The nanobody in this study covered a largely helical surface of a cyanobacterial rhodanese domain-containing protein, where the amino-terminal segment met a helix from much later in the chain, with a strand and a loop alongside. All structures and binding outcomes described here were computed, and none was measured.

Target sequence: MISDLVAEVHDLKFRLEWGQPAFTIIDVRDRHTYNYNRITGAMQMPLDELVKRAKSALHPERQIYIYGDSDTQAGYAVQLLRAAGFMNATVLRGGIKAWKIVGGATEGVAA

Starting nanobody: QVQLVESGGGLVQPGRSLRLSCAASGYTFDIWTHAWYRQAPGKQRELVASIFGDDNINYADSVKGRFTISRDNGKNTVYLQMNSLKPEDTAVYYCNVGMEMYWGQGTQVTVSS

Predicted structure:
């Protein structure tokens, strides 16, 4: 269902607060940007290693929320993961910027 | 509901031009890869052109320099400008989104004397 390919930060925050089934948050930004400030619990996987790392770490049916420097970057990452068999990969619209606006928890040097 | 509706196909003489349009709805338009594919009778469907973001555009060698893919994010529409058409370009042309996730119904392009 294509409507499930983009998720809103409010929906993810709701899932975290109510203990929804397990999912993975992937940050595809560079390591420096990730270390400075990231969504709590996000795993860093750079785009050029994304498919390899996801295959080694995650089951193909895992629900995955992806954010990057932009929704375009996250959309590209979702397309790569879906082509590799991760059919529940989803863009987190607005990324960390939108997440902070709704009061979502972050980690890193700047948190 | 994802919908992709192609238009602009038809019968034209060699050397002429056509512009195909793909009107898209039901998804966030600007973050996905869009493409045109074509399939001639008895042949496999082949990529003609793809566009992703502002500057990631690819063309099949057979159409490079003659065809131009573009998009209008305000109208949720993808275009294929086809210049200097040849009989070998005769095919059904399909609009595609998301690296083969969804397809339009196709529009016939016939290039013949």
């Amino acid at each position: 269902m294509i409507s499930d390919l983009v998720a809103e930060v409010h929906d993810l925050k709701f899932r975290l607060e109510w203990g929804q089934p397990a999912f993975t948050i992937i940050d595809v930004r560079d390591r420096h940007t990730y270390n400075y400030n990231r969504i709590t619990g996000a795993m860093q996987m750079p785009l050029d290693e994304l498919v390899k790392r996801a295959k080694s770490a995650l089951h193909p049916e895992r629900q995955i929320y992806i954010y990057g420097d932009s929704d375009t970057q996250a959309g590209y990452a979702v397309q790569l993961l879906r082509a590799a068999g991760f059919m529940n990969a989803t863009v987190l619209r607005g990324g960390i910027k939108a997440w902070k606006i709704v009061g979502g928890a972050t980690e890193g040097v700047a948190a | 509901q994802v919908q992709l509706v192609e238009s602009g196909g038809g019968l034209v003489q060699p050397g002429r031009s056509l512009r195909l349009s793909c009107a898209a709805s039901g998804y966030t338009f600007d973050i996905w890869t869009h493409a045109w594919y074509r399939q001639a009778p008895g042949k496999q469907r082949e990529l003609v052109a793809s566009i992703f973001g502002d500057d990631n555009i690819n063309y099949a060698d057979s159409v490079k320099g003659r065809f131009t893919i573009s998009r209008d994010n305000g109208k949720n529409t993808v275009y294929l400008q086809m210049n200097s058409l040849k009989p070998e370009d005769t095919a059904v042309y399909y609009c595609n989104v998301g690296m083969e996730m969804y397809w339009g119904q196709g529009t016939q392009v016939t290039v013949s004397s």

Residues are numbered sequentially along each chain, not by an antibody scheme. The binder's CDR1 reached the target helix from Asp71 to Gln79, as well as Ile2, Leu5, Val91 and Arg93. CDR2 met Thr72 and Tyr76, while CDR3 spanned the helix and the amino-terminal segment. Each mutation was made on the incumbent, the best design up to that point.

## Design 1: position 31

The first mutation was isoleucine 31 to valine, in CDR1, where the isoleucine lay against the target's Asp71, Thr72 and Val91. It was predicted to destabilize the complex and was dropped. No reliable pose emerged, but the shorter side chain may have left this site underfilled.

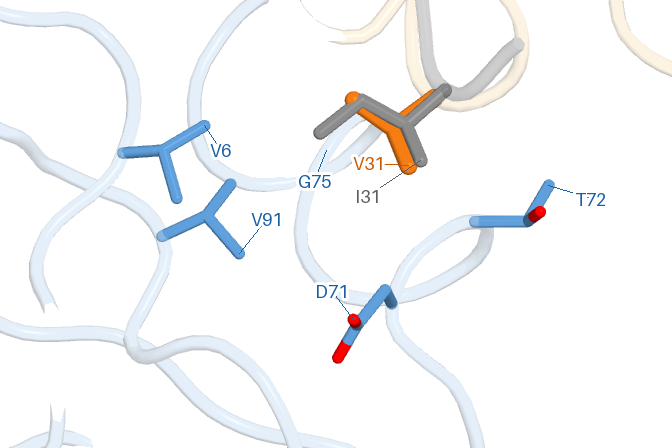
Isoleucine 31 to valine, with the old side chain in gray, the new one in orange, and target residues including Asp71, Thr72 and Val91 in blue. Only one of the repeated predictions is pictured each time, with dashes for its possible hydrogen bonds; the text follows the consensus of the predictions, so the two can differ.

## Design 2: position 102

Tyrosine 102 to proline replaced a CDR3 ring that rested on the target's Ile2. Predicted stability was essentially unchanged, so the incumbent stayed. Proline made no lasting target contact. Gains elsewhere, including a hydrogen bond from the binder's Val97 backbone to target Gln79, may have offset lost packing against target Leu5, Thr72 and Tyr76.

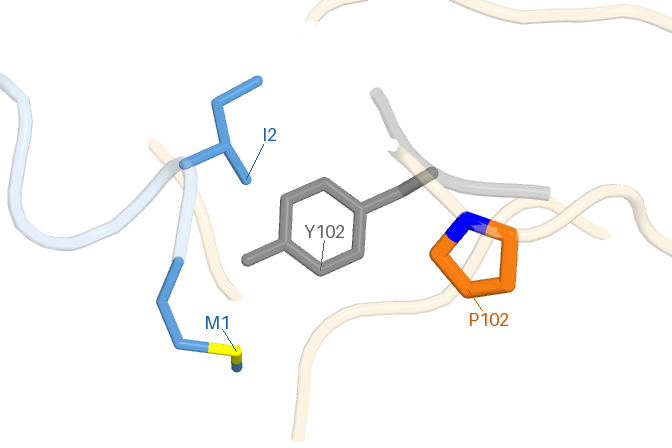
Tyrosine 102 to proline, with target Met1 and Ile2.

## Design 3: position 31

Isoleucine 31 to arginine returned to the side chain touching target Asp71, Thr72 and Val91. This mutation was predicted to destabilize the complex greatly and was discarded. The pose was uncertain, but a long, charged side chain probably fitted poorly here, despite the nearby aspartate.

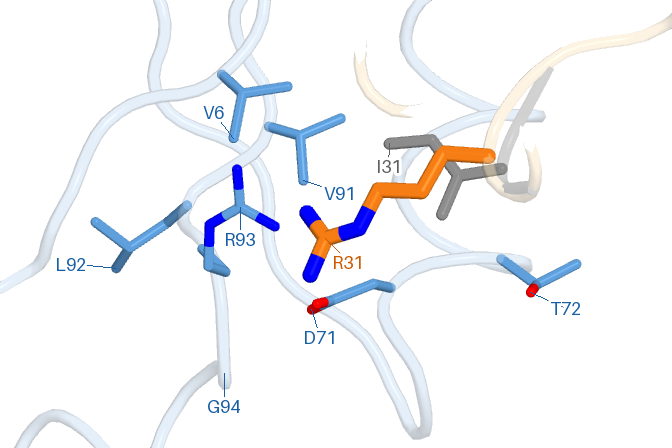
Isoleucine 31 to arginine, laid onto the incumbent's pose, with target Asp71, Thr72, Val91 and Arg93.

## Design 4: position 33

In CDR1, threonine 33 to isoleucine altered a residue that hydrogen-bonded to target Gln79 through both backbone and side chain. The change was predicted to destabilize the complex and was not kept. The binder could not be placed with confidence, though loss of the hydroxyl was a plausible cause.

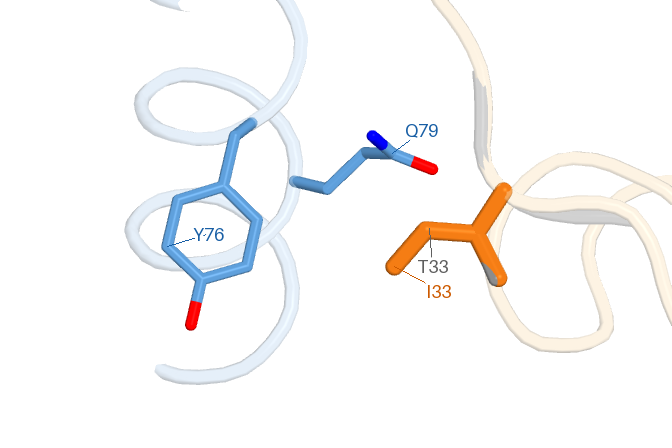
Threonine 33 to isoleucine, with target Tyr76 and Gln79.

## Design 5: position 32

Tryptophan 32 to serine removed the CDR1 indole that spanned target Leu5, Gly75, Val78 and Gln79. Predicted to destabilize the complex severely, it was rejected. No dependable pose was found. A helical glycine leaves room for a large ring from a partner, and serine probably left that space empty.

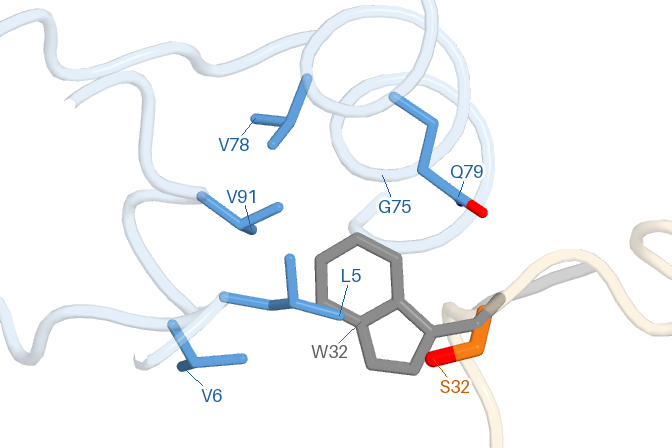
Tryptophan 32 to serine, with target Leu5, Gly75, Val78 and Gln79.

## Design 6: position 54

Aspartate 54 to glutamate lengthened a CDR2 side chain with no consistent target contact. The complex was predicted to be about as stable as before, and the incumbent remained. Glutamate also found no steady partner, which likely explained the indifference.

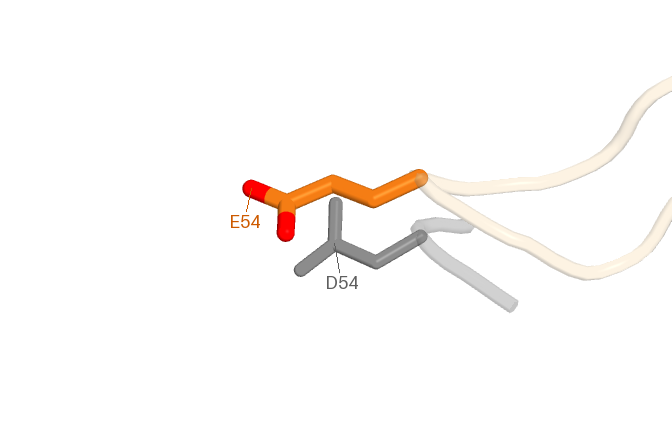
Aspartate 54 to glutamate, with no target residue close enough to draw.

## Design 7: position 33

Threonine 33 to valine put a methyl in place of the hydroxyl that bonded to target Gln79. It was predicted to destabilize the complex and was set aside. Although the pose was unresolved, valine nearly matches threonine in shape, so the missing hydroxyl seemed a better explanation than bulk for both results at this position.

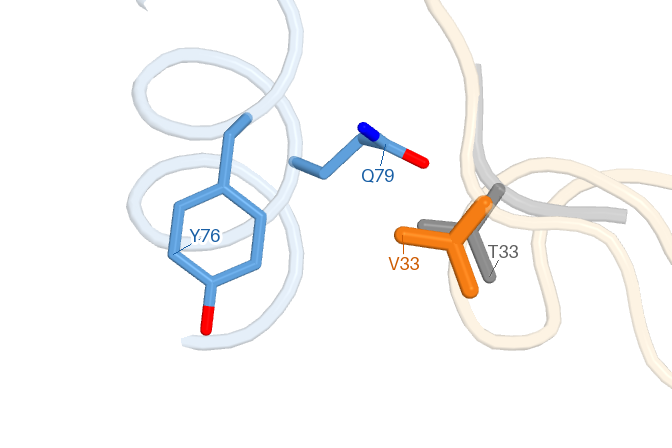
Threonine 33 to valine, with target Tyr76 and Gln79.

## Design 8: position 53

Glycine 53 to glutamate added a side chain at a CDR2 position that made no steady target contact. The mutation was predicted to destabilize the complex strongly, and glycine stayed. With no trustworthy pose, the contacts offered no explanation. The loop may have needed glycine's small size or backbone freedom.

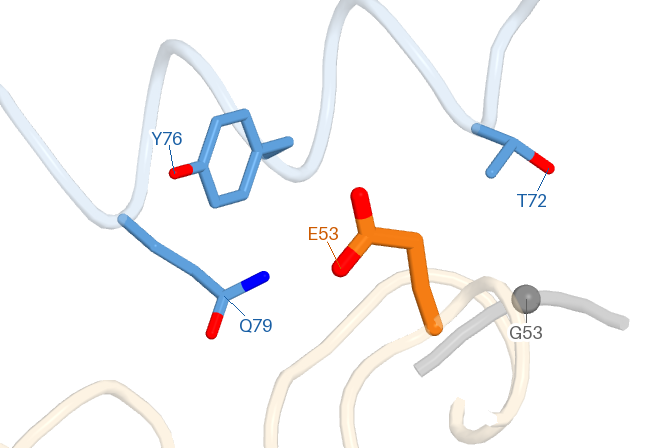
Glycine 53 to glutamate, with target Thr72, Tyr76 and Gln79.

## Design 9: position 98

In CDR3, glycine 98 to aspartate changed a residue that only grazed target Gln79. A large destabilization of the complex was predicted, and the incumbent held. The binding geometry was uncertain, but a carboxylate so near the interface may have lost water without gaining a suitable partner.

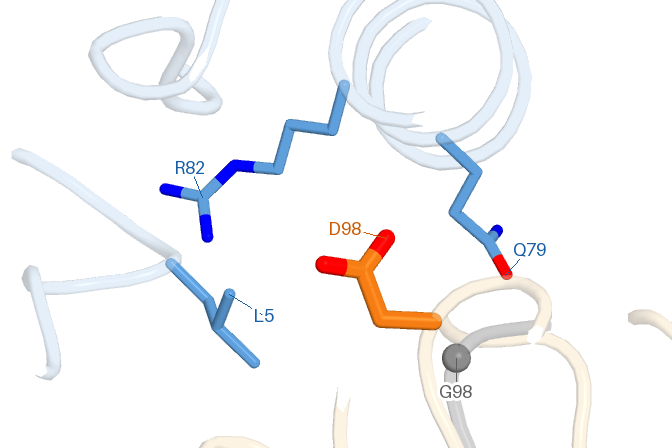
Glycine 98 to aspartate, with target Leu5, Gln79 and Arg82.

## Design 10: position 27

Tyrosine 27 to lysine exchanged a CDR1 ring that lay against target Ile2. It was predicted to destabilize the complex and went no further. No clear pose resulted, although flexible, charged lysine would probably cover an isoleucine less well than the ring did.

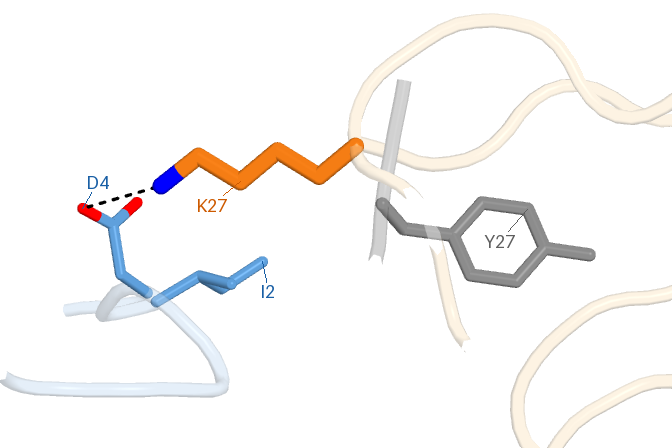
Tyrosine 27 to lysine, with target Ile2 and Asp4.

## Design 11: position 102

Tyrosine 102 to leucine again replaced the CDR3 ring on target Ile2. This mutation was predicted to stabilize the complex greatly, and the design became the incumbent. Leucine only brushed Ile2, while the binder's framework Val2 gained contact with target Met1. These modest changes did not fully explain the gain. Perhaps leucine eased the fit around the target's amino terminus without constraining the backbone as proline would.

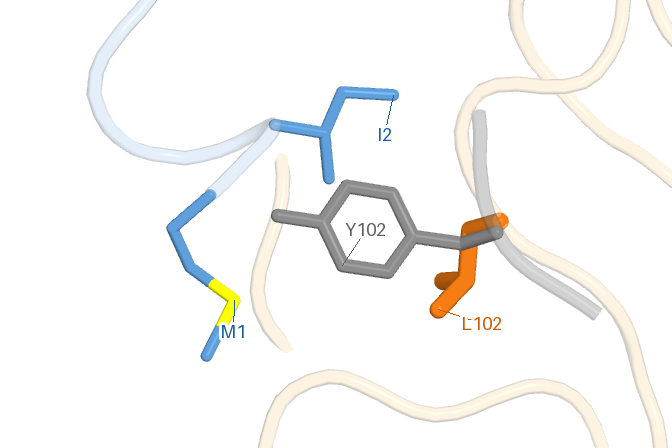
Tyrosine 102 to leucine, with target Met1 and Ile2.

## Design 12: position 98

Glycine 98 to aspartate was repeated with Leu102 in place, the glycine still lightly touching target Gln79. Once more it was predicted to destabilize the complex sharply and was discarded. The pose was again unreliable, and the repetition suggested a penalty that did not hinge on the tyrosine at 102.

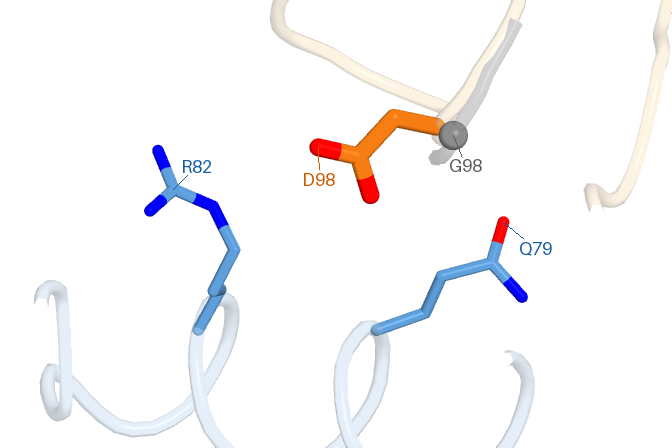
Glycine 98 to aspartate, laid onto the incumbent's pose, with target Gln79 and Arg82.

## Design 13: position 26

Glycine 26 to glutamine enlarged a CDR1 residue in marginal contact with target Ser3. The prediction was a strongly destabilized complex, so glycine was retained. Glutamine found no steady partner, the binder's Val2 moved from target Met1 to Ile2, and its Gln1 met Met1 instead. That small rearrangement hardly accounted for the loss, which may have reflected strain in the loop.

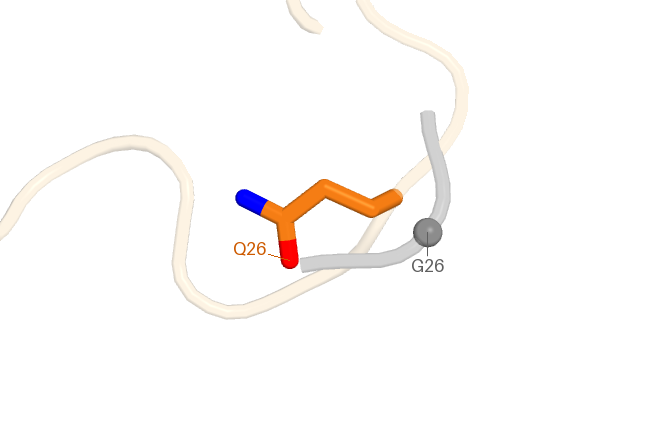
Glycine 26 to glutamine, with no target residue close enough to draw.

## Design 14: position 27

Tyrosine 27 to aspartate removed a ring that now touched target Ile2 and Ser3. It was predicted to destabilize the complex and was not adopted. Aspartate formed a salt bridge with target Arg93, but the binder's Thr28 lost its hydrogen bond to that arginine, and its Val2 and Trp32 parted from target Met1 and Ile2, respectively. The ion pair apparently did not repay these losses.

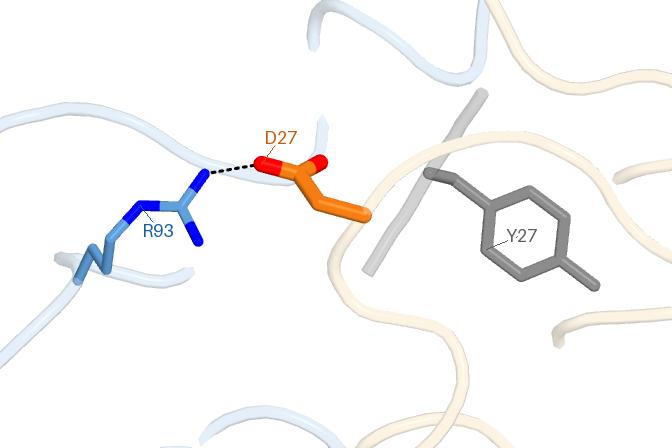
Tyrosine 27 to aspartate, with the incumbent laid onto the new pose beside target Arg93.

## Design 15: position 98

Glycine 98 to serine placed a small, neutral side chain where glycine had skimmed target Gln79. It was predicted to leave stability much the same, and the incumbent stood. Serine hydrogen-bonded to Gln79, while the binder's Met99 shifted from target Tyr76 to Arg82 and its Met101 lost Arg82. The new bond and the disturbed packing may have cancelled out.

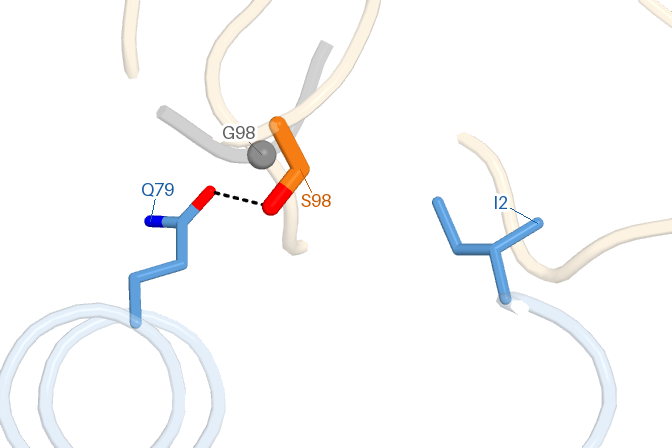
Glycine 98 to serine, with target Ile2 and Gln79.

## Design 16: position 97

Valine 97 to arginine changed a CDR3 residue that sat against target Ile2. Predicted to destabilize the complex heavily, it was dropped. No convincing pose was obtained, but arginine was probably too long and too polar for this hydrophobic contact.

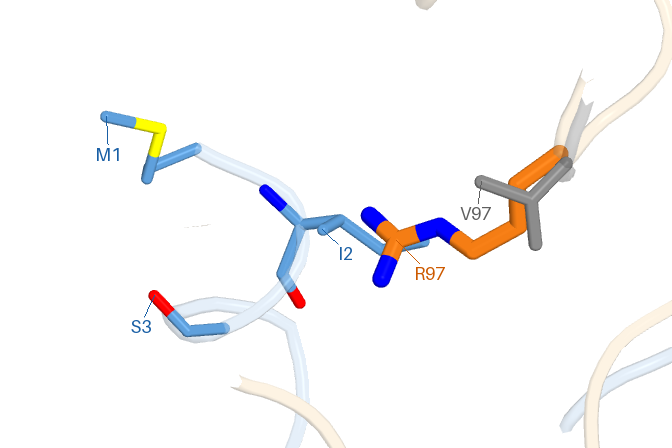
Valine 97 to arginine, laid onto the incumbent's pose, with target Met1, Ile2 and Ser3.

## Design 17: position 31

Isoleucine 31 to leucine moved the branch point of the side chain contacting target Asp71, Thr72 and Val91. This was predicted to destabilize the complex, and isoleucine stayed. Leucine reached only Asp71, and the hydrogen bond from binder Thr28 to target Arg93 disappeared, although binder Val2 regained target Ile2. Taken with valine and arginine, the result suggested a site sensitive to shape as well as hydrophobicity.

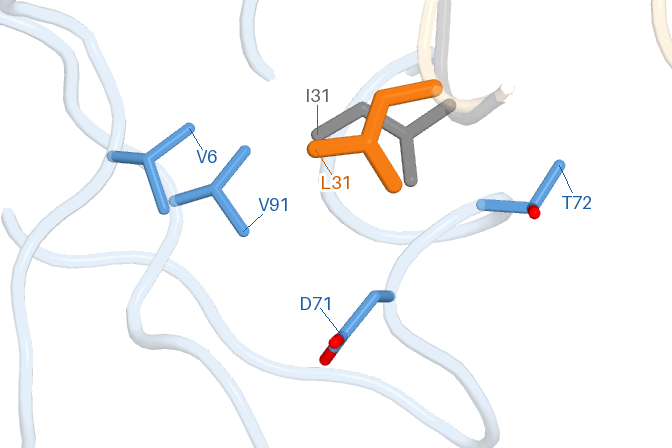
Isoleucine 31 to leucine, with target Val6, Asp71, Thr72 and Val91.

## Design 18: position 52

Phenylalanine 52 to histidine exchanged the CDR2 ring lying on target Thr72 and Tyr76. The mutation was predicted to stabilize the complex greatly, giving a new incumbent. Histidine preserved that packing and added a hydrogen bond to the backbone of Thr72. Its advantage probably came from combining a flat ring with a polar nitrogen.

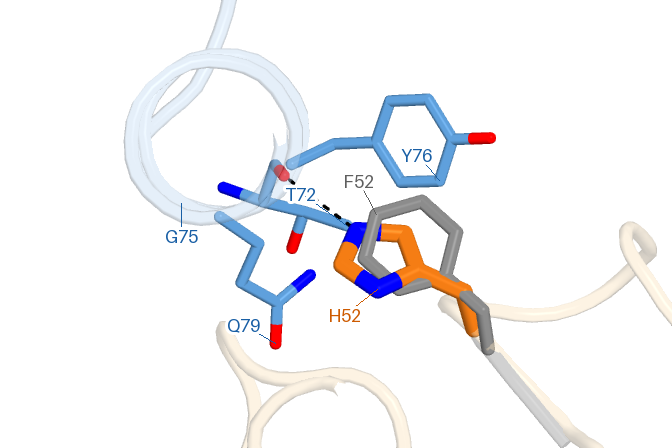
Phenylalanine 52 to histidine, with target Thr72, Gly75, Tyr76 and Gln79.

## The resulting nanobody

Design 18 was the best overall, carrying tyrosine 102 to leucine and phenylalanine 52 to histidine. Together these mutations were predicted to stabilize the complex greatly relative to the start, and the interface was modelled with confidence.

Final sequence: QVQLVESGGGLVQPGRSLRLSCAASGYTFDIWTHAWYRQAPGKQRELVASIHGDDNINYADSVKGRFTISRDNGKNTVYLQMNSLKPEDTAVYYCNVGMEMLWGQGTQVTVSS

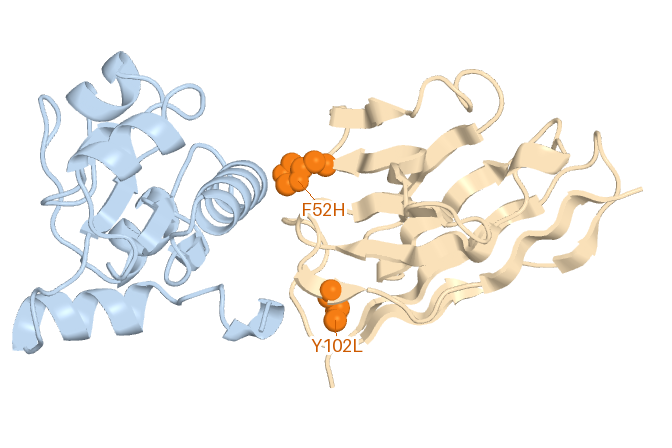
The final complex, with the target in pale blue, the binder in pale orange, and the binder's His52 and Leu102 side chains as orange spheres.

## What the predictions favored

The predictions favored a closely fitted CDR1: isoleucine at 31 against target Asp71, Thr72 and Val91, a large ring at 32 over Gly75 and its neighbors, and a hydroxyl at 33 for Gln79. In CDR2, they preferred a ring at 52 that could both pack on the helix and hydrogen-bond to its backbone. Around target Ile2, they favored uncharged packing from binder Tyr27 and Val97, with leucine at 102 ahead of tyrosine or proline. The binder's Thr28, bonded to target Arg93, and its Met99 and Met101, lying along the helix, completed the interface, though none was mutated.

The changes to avoid were shrinking Trp32, reshaping Ile31, removing the hydroxyl of Thr33, and giving Gly26 or Gly53 a long polar side chain. Position 98 tolerated serine without benefit. Every newly introduced charge, at 27, 31, 53, 97 or 98, was predicted to destabilize the complex, even where it formed a salt bridge.